# A two-helix minibinder against a Nonomuraea Rrf2 family protein

An extended protein surface that mixes hydrocarbon with charged and hydrogen-bonding groups asks two things of a partner: nonpolar side chains must fit closely enough to displace water, and polar groups must not be buried without compensation. Here the surface belongs to an Rrf2 family protein from Nonomuraea, and the partner is a 77-residue, two-helix minibinder. All structures and binding outcomes below come from computation, and none from experiment.

Target sequence: MTYPLTLTQAIAVVVYIAVKVEEGFTDFISTRELAAALGIAPPTATKIVQSLTRAGLVETREGAKGGIRLARPSEKITLLDVLHAGEQDRPLFRTDLTHALTGGRPDVIRRRVAENLRQAEDAMKASLAGTTIADLHRNT

Starting binder: HREHRRRAAREFIRALKRALKRFFRRINHIIERAAASGDEDGDGSEEEFRREVRRAARRFLRRFMREIRRLARALAQ

The predicted pose of the binder on its target:
Amino acid sequence: MTYPLTLTQAIAVVVYIAVKVEEGFTDFISTRELAAALGIAPPTATKIVQSLTRAGLVETREGAKGGIRLARPSEKITLLDVLHAGEQDRPLFRTDLTHALTGGRPDVIRRRVAENLRQAEDAMKASLAGTTIADLHRNT
Amino acid sequence: HREHRRRAAREFIRALKRALKRFFRRINHIIERAAASGDEDGDGSEEEFRREVRRAARRFLRRFMREIRRLARALAQ
């Protein structure tokens, strides 16, 4: 289950940057500072930043005073945006149904589970679309 | 403090891993029960299966949001 780790770290990155902006920091934050602050290995932080940049959620600058910053205000970034930045072609709720294959109708059960998990994931994504990063750090 | 934020980030990751593990354990239990029962009650059994999956997903979402908000509060300090 590797998907949750990438998503959780991506959320932490975006929230950290948003908190720094709220504290008055308006310039780029070094990737080294970000990785150290969150306890994320530097290669992992680089991959996360690349994914967030590709999705248009952050922008980067090279050089000694470079790093990352939000590409738009935290009021304009939803939790769903962050989920999608992690290459959300894969379902969030993936399952291996090896136990279900011992029954008389393994394909029917597998399809039923997949359908219900897809519906549950769609409802969750709708909820995430309604929550901005600003909602998380501005309490109310 | 950098150490406080690092601890909060680690706890966030662990808590979400645990929440996902609980979710899939519950899903597997629901599947095993459905497989053992067969299609004895068609619509009623399928309706209960859907209700149980939805309930598990809502419980996961509540934990997910709670942990994200906890992280945000910790990083703001």

Each step makes replacements in the template, the best binder so far.

Step 1. With p.Ala9Phe + p.Phe23Asn + p.Glu46Pro, predicted binding is unchanged. In the binder's first helix, Phe9 keeps target Leu38 and adds Ala12, while Asn23 retains target Phe93 but loses Leu117. Nonpolar gains and losses may cancel. The template stays.

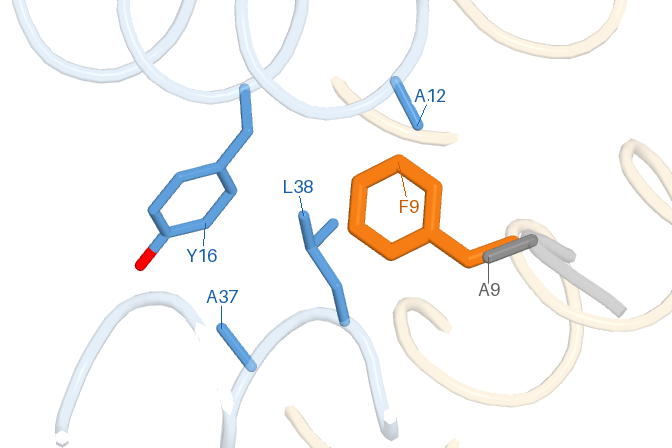
The site of p.Ala9Phe, with the old side chain gray, the new one orange, and target Ala12, Tyr16, Ala37 and Leu38 blue. These views use one predicted model apiece and draw its polar contacts as dashes; a bond that most other predictions lack is treated as absent in the text.

Step 2. The combination p.Phe12His + p.Leu16Thr + p.Ile68Phe + p.Arg69Val is predicted to diminish binding greatly. Binder Phe12 covers target Thr8 and Ile11, whereas the more polar His12 only grazes Thr8. In the second helix, Phe68 gains target Thr8 but gives up Leu79. Disturbed nonpolar packing is a plausible cause, and the set is dropped.

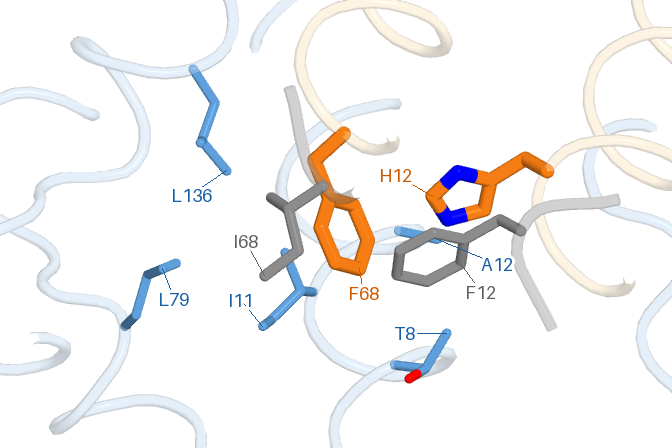
Replacements p.Ile68Phe and p.Phe12His beside target Thr8, Ile11, Leu79 and Leu136.

Step 3. After p.Arg5Met + p.Leu61Tyr + p.Ala76Val, the modelled interface deteriorates sharply. Binder Arg5 pairs with target Glu23 but lies near the like-charged Lys20; Met5 trades both for contact with target Tyr16. Tyr61 adds target Ser127 and Val76 reaches His137, while binder Leu75 loses target Leu38. These contacts hardly explain so large a decline. None is kept.

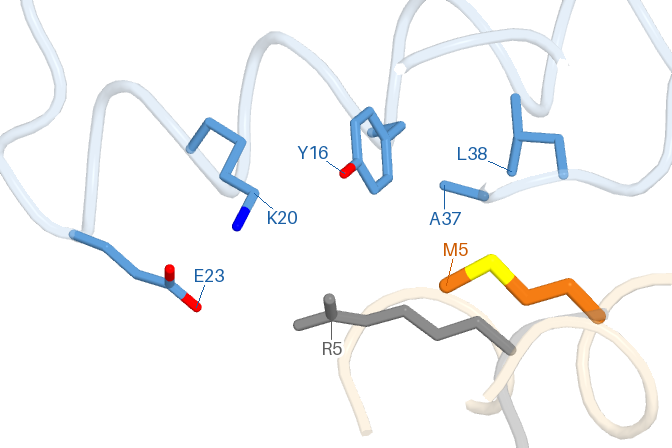
Replacement p.Arg5Met near target Tyr16, Lys20 and Glu23.

Step 4. The pair p.Arg5Asp + p.Ala35Met is predicted to boost binding. Binder Asp5 rests against target Tyr16 and forms a salt bridge with Lys20, turning repulsion into attraction. Where Ala35 scarcely reaches target Ile109, the longer Met35 lies against it and Arg105, with a backbone hydrogen bond to the latter. Either replacement could be responsible, and both enter the template.

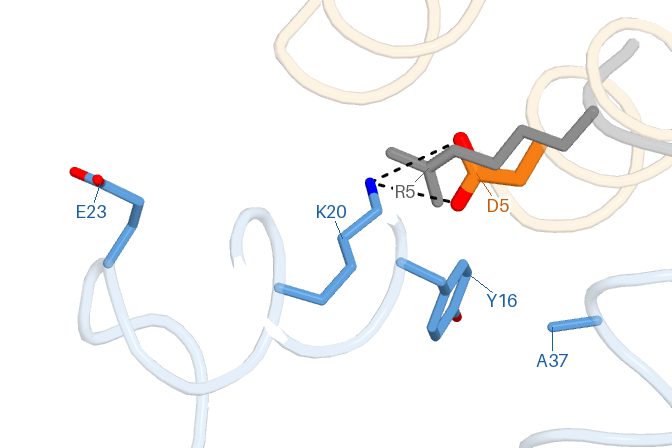
Replacement p.Arg5Asp near target Tyr16, Lys20 and Glu23.

Step 5. For p.Arg2Ile + p.Arg50Gly, predicted affinity is about the same. Binder Ile2 finds target Ala37 where arginine has no steady partner, but Gly50 forfeits a hydrogen bond and packing with target Asn116. The effects may offset each other; neither replacement is adopted.

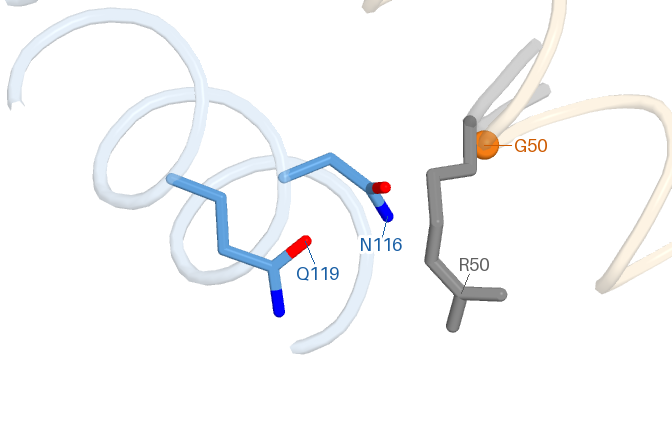
Replacement p.Arg50Gly opposite target Asn116 and Gln119.

Step 6. Introducing p.Ile27Tyr + p.Arg73Ala leaves predicted binding essentially level. The larger binder Tyr27 makes fuller contact with target Leu117, while Ala73 lets go of target Thr140. Both positions appear tolerant, and the template stands.

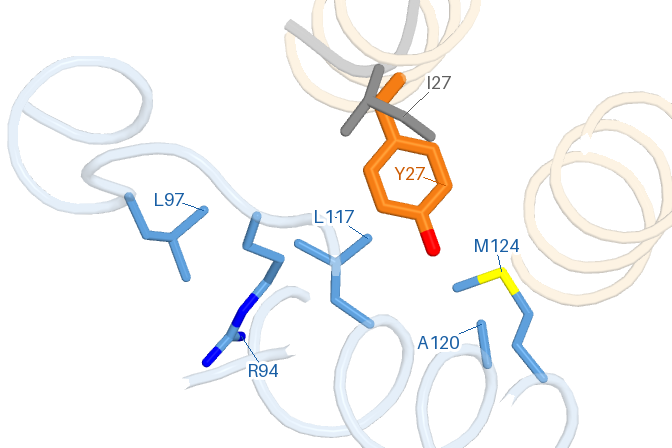
Replacement p.Ile27Tyr among target Leu97, Leu117 and Met124.

Step 7. With p.Asp5Glu + p.Phe12Thr + p.Leu20Met, predicted binding is reduced. Binder Glu5 preserves the bridge to target Lys20 but loses Tyr16, and Met20 adds target Tyr3. Thr12 abandons target Thr8, Ile11 and Ala12, all reached by phenylalanine. As in step 2, losing that ring is a likely contributor. The variant is discarded.

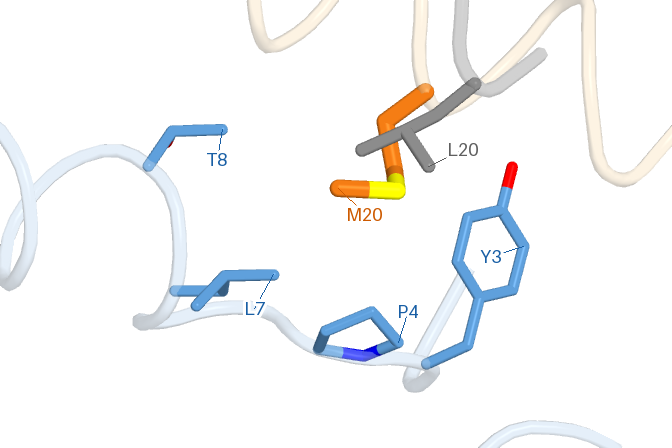
Replacement p.Leu20Met beside target Tyr3 and Pro4.

Step 8. The variant p.Ala34Glu + p.Leu61Arg + p.Ile68Leu + p.Arg69Lys is expected to be a much weaker binder. Its Glu34 gains a salt bridge to target Arg112, and Leu68 keeps isoleucine's partners. However, Arg61 brings charge against target Met124, and binder Phe12 loses target Ile11 and Ala12. A partly buried charge or altered branching at position 68 may upset the fit. Nothing carries forward.

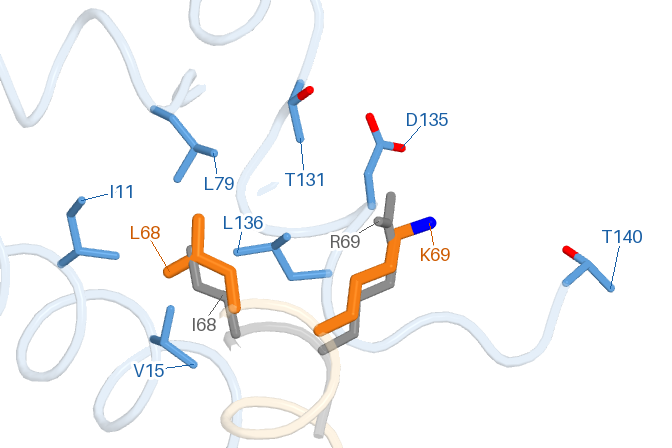
Replacements p.Ile68Leu and p.Arg69Lys near target Ile11, Leu79 and Leu136.

Step 9. On p.Asn28Leu + p.Ile31Thr + p.Arg69Tyr + p.Ala72Glu, predicted affinity is far lower. No reliable bound arrangement emerges, so the new contacts are unknown. In the template, which is retained, Ile31 meets target Val113 and Ala72 sits against target Leu136 and His137. Polarity at the first site, or bulk and charge at the second, could be costly.

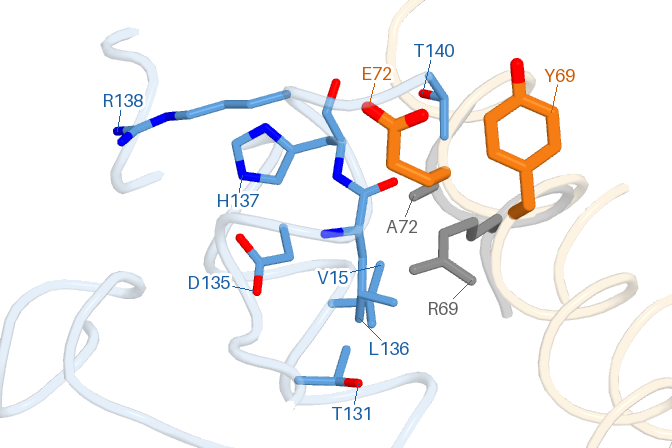
Replacements p.Ala72Glu and p.Arg69Tyr, laid onto the template's pose, near target Leu136, His137 and Thr140.

Step 10. Predicted binding holds steady with p.Phe23Leu + p.Phe24Glu + p.Met35Ile. Binder Leu23 still meets target Phe93, while Glu24 loses both it and Pro4. Ile35 exchanges target Arg105 and Ile109 for Leu101. This region seems to accept several arrangements, and the template is unaltered.

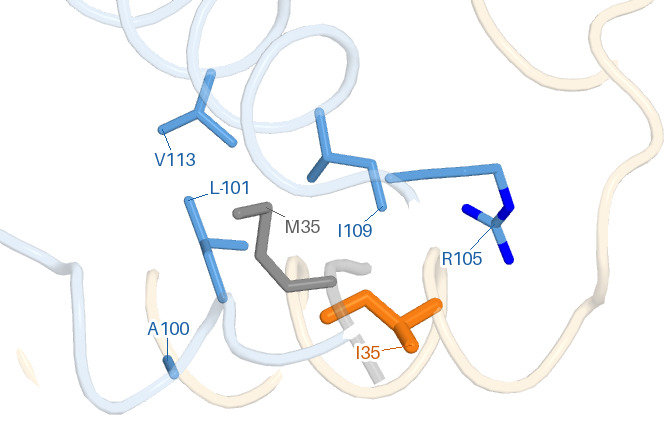
Replacement p.Met35Ile among target Leu101, Arg105 and Ile109.

Step 11. With p.Asp5Leu + p.Lys17Tyr + p.Gly38Tyr + p.Val53Leu, the modelled interface deteriorates. Binder Tyr17 gains target Leu5, Tyr38 in the loop gains Ile109 and Val113, and Leu53 adds Ala120. Yet binder Leu5 surrenders target Tyr16 and the Lys20 bridge, and binder Arg6 loses its hydrogen bond to the target's Ala36 backbone. These polar losses may outweigh the added packing. The set is dropped.

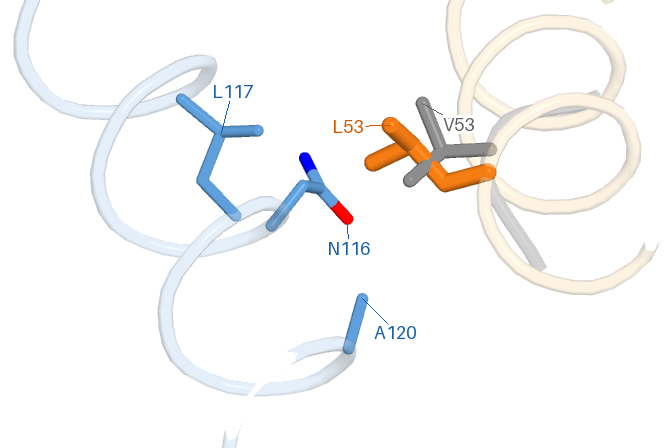
Replacement p.Val53Leu facing target Asn116, Leu117 and Ala120.

Step 12. The combination p.Arg2Ile + p.Lys17Glu + p.Asp43Glu raises predicted affinity and becomes the template. Binder Ile2 lays hydrocarbon over target Ala36 and Ala37, while neither glutamate has a steady target partner. Ile2 brings no net gain in step 5, so indirect effects of charge or helix stability may also contribute.

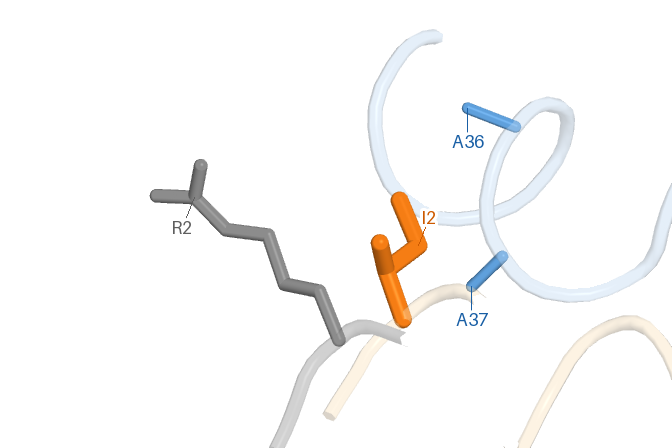
Replacement p.Arg2Ile beside target Ala36 and Ala37.

Step 13. For p.Leu20Asp + p.Ile31Val + p.Val53Leu, predicted binding is unchanged. Binder Asp20 withdraws from target Leu92 and Phe93. Val31 shifts from target Ala100, Leu101 and Val113 to Leu97 and Leu117, and Leu53 adds Leu117 and Ala120. Packing seems merely redistributed, and the template remains.

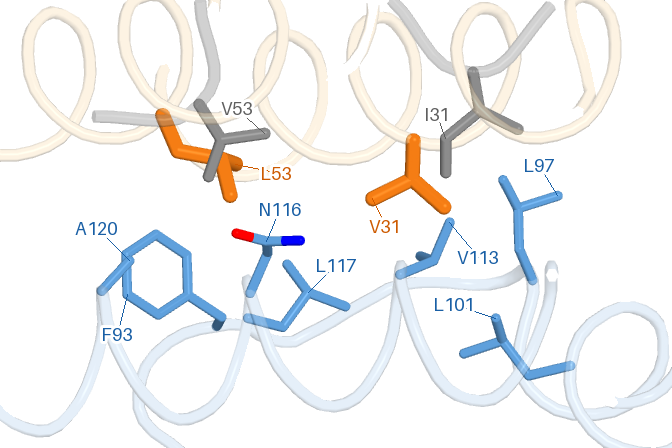
Replacements p.Ile31Val and p.Val53Leu among target Leu97, Val113, Leu117 and Ala120.

Step 14. With p.Leu20Asp + p.Ile31Val + p.Asp41Tyr + p.Met65Lys, the modelled interface improves, and all are carried forward. Binder Asp20 now hydrogen-bonds to the backbone of target Tyr3, and Val31 meets target Val113 and Leu117. In the loop, Tyr41 covers target Ile109, which aspartate does not reach. Lys65 gives up methionine's contact with target Leu79 but hydrogen-bonds to the hydroxyl-bearing Ser127 and Thr131. Comparison with step 13 points toward Tyr41 or Lys65, although position 53 also differs.

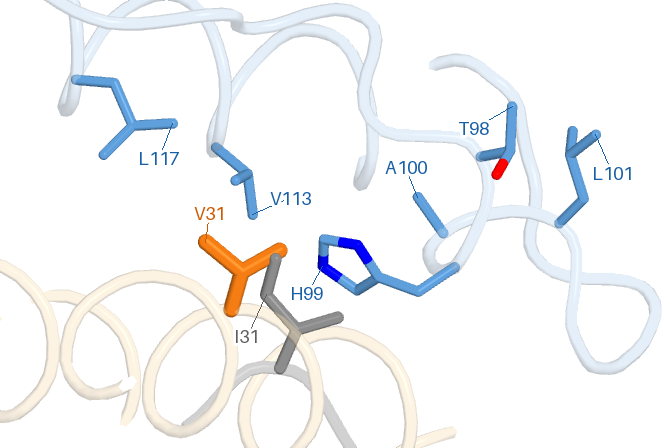
Replacement p.Ile31Val near target Leu101, Val113 and Leu117.

Step 15. The set p.Ala34Leu + p.Glu46Asp + p.Val53Ile makes little difference to predicted binding. Binder Asp46 keeps the hydrogen bond to target Asn116 and adds a bridge to Arg112, perhaps too exposed to water to matter. Leu34 only brushes target Val113, and Ile53 retains Leu117. The template stays.

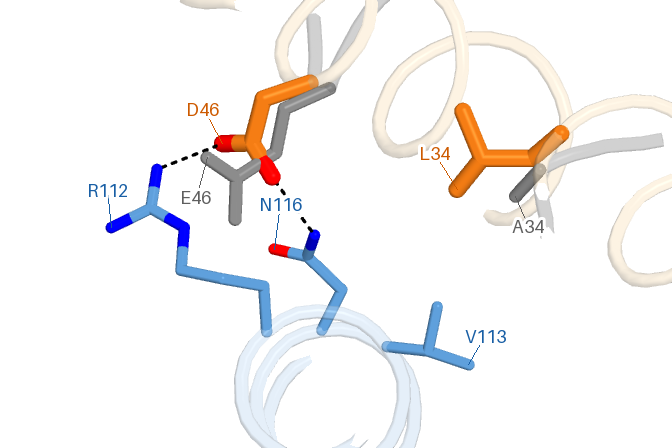
Replacements p.Glu46Asp and p.Ala34Leu near target Arg112, Val113 and Asn116.

Step 16. The variant p.Leu16Arg + p.Leu71Met + p.Ala72Val + p.Leu75Gln is expected to be a weaker binder. Its Arg16 and Met71 keep their predecessors' partners, and Val72 adds target Val15 and Val19. The polar Gln75 loses target Val19, and binder Phe12 loses target Ile11. Crowding or added polarity may be responsible. The replacements are rejected.

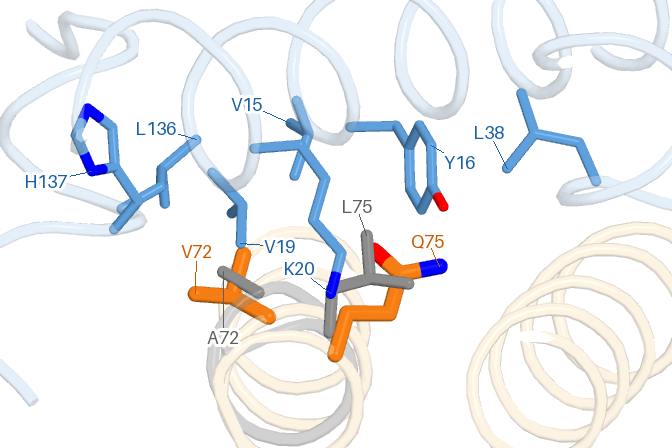
Replacements p.Leu75Gln and p.Ala72Val near target Val15, Tyr16, Val19 and His137.

The best design is the template from step 14, with a confidently modelled interface and far higher predicted affinity than the starting binder.

Final binder: HIEHDRRAAREFIRALERADKRFFRRINHIVERAMASGDEYGEGSEEEFRREVRRAARRFLRRFKREIRRLARALAQ

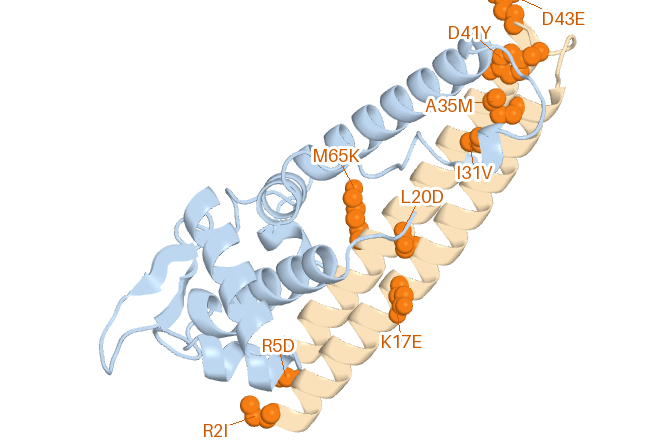
The final complex, with the target pale blue, the binder pale orange and side chains that differ from the start as orange spheres.

Because replacements always come in groups, individual preferences remain inferences. The predictions favor a closely fitted nonpolar face: binder Phe12 over target Thr8, Ile11 and Ala12, Leu16 on Thr8, Leu61 on Met124, and Ile68 against Ile11, Leu79 and Leu136. Nearby, they favor a small side chain at binder position 72 and leucine at 75. Hydrophobic binder residues at 31, 35 and 41 suit the target stretch from Ile109 to Leu117, with some latitude in shape.

Polar groups are favored where they have partners: binder Asp5 with target Lys20, Asp20 with the Tyr3 backbone, and Lys65 with Ser127 and Thr131. The predictions argue against losing the ring at binder position 12, placing polar groups at 16, 61 or 75, enlarging 72, or making 5 nonpolar. Every variant altering binder Ile68 or Arg69 also fares poorly, so both are best preserved.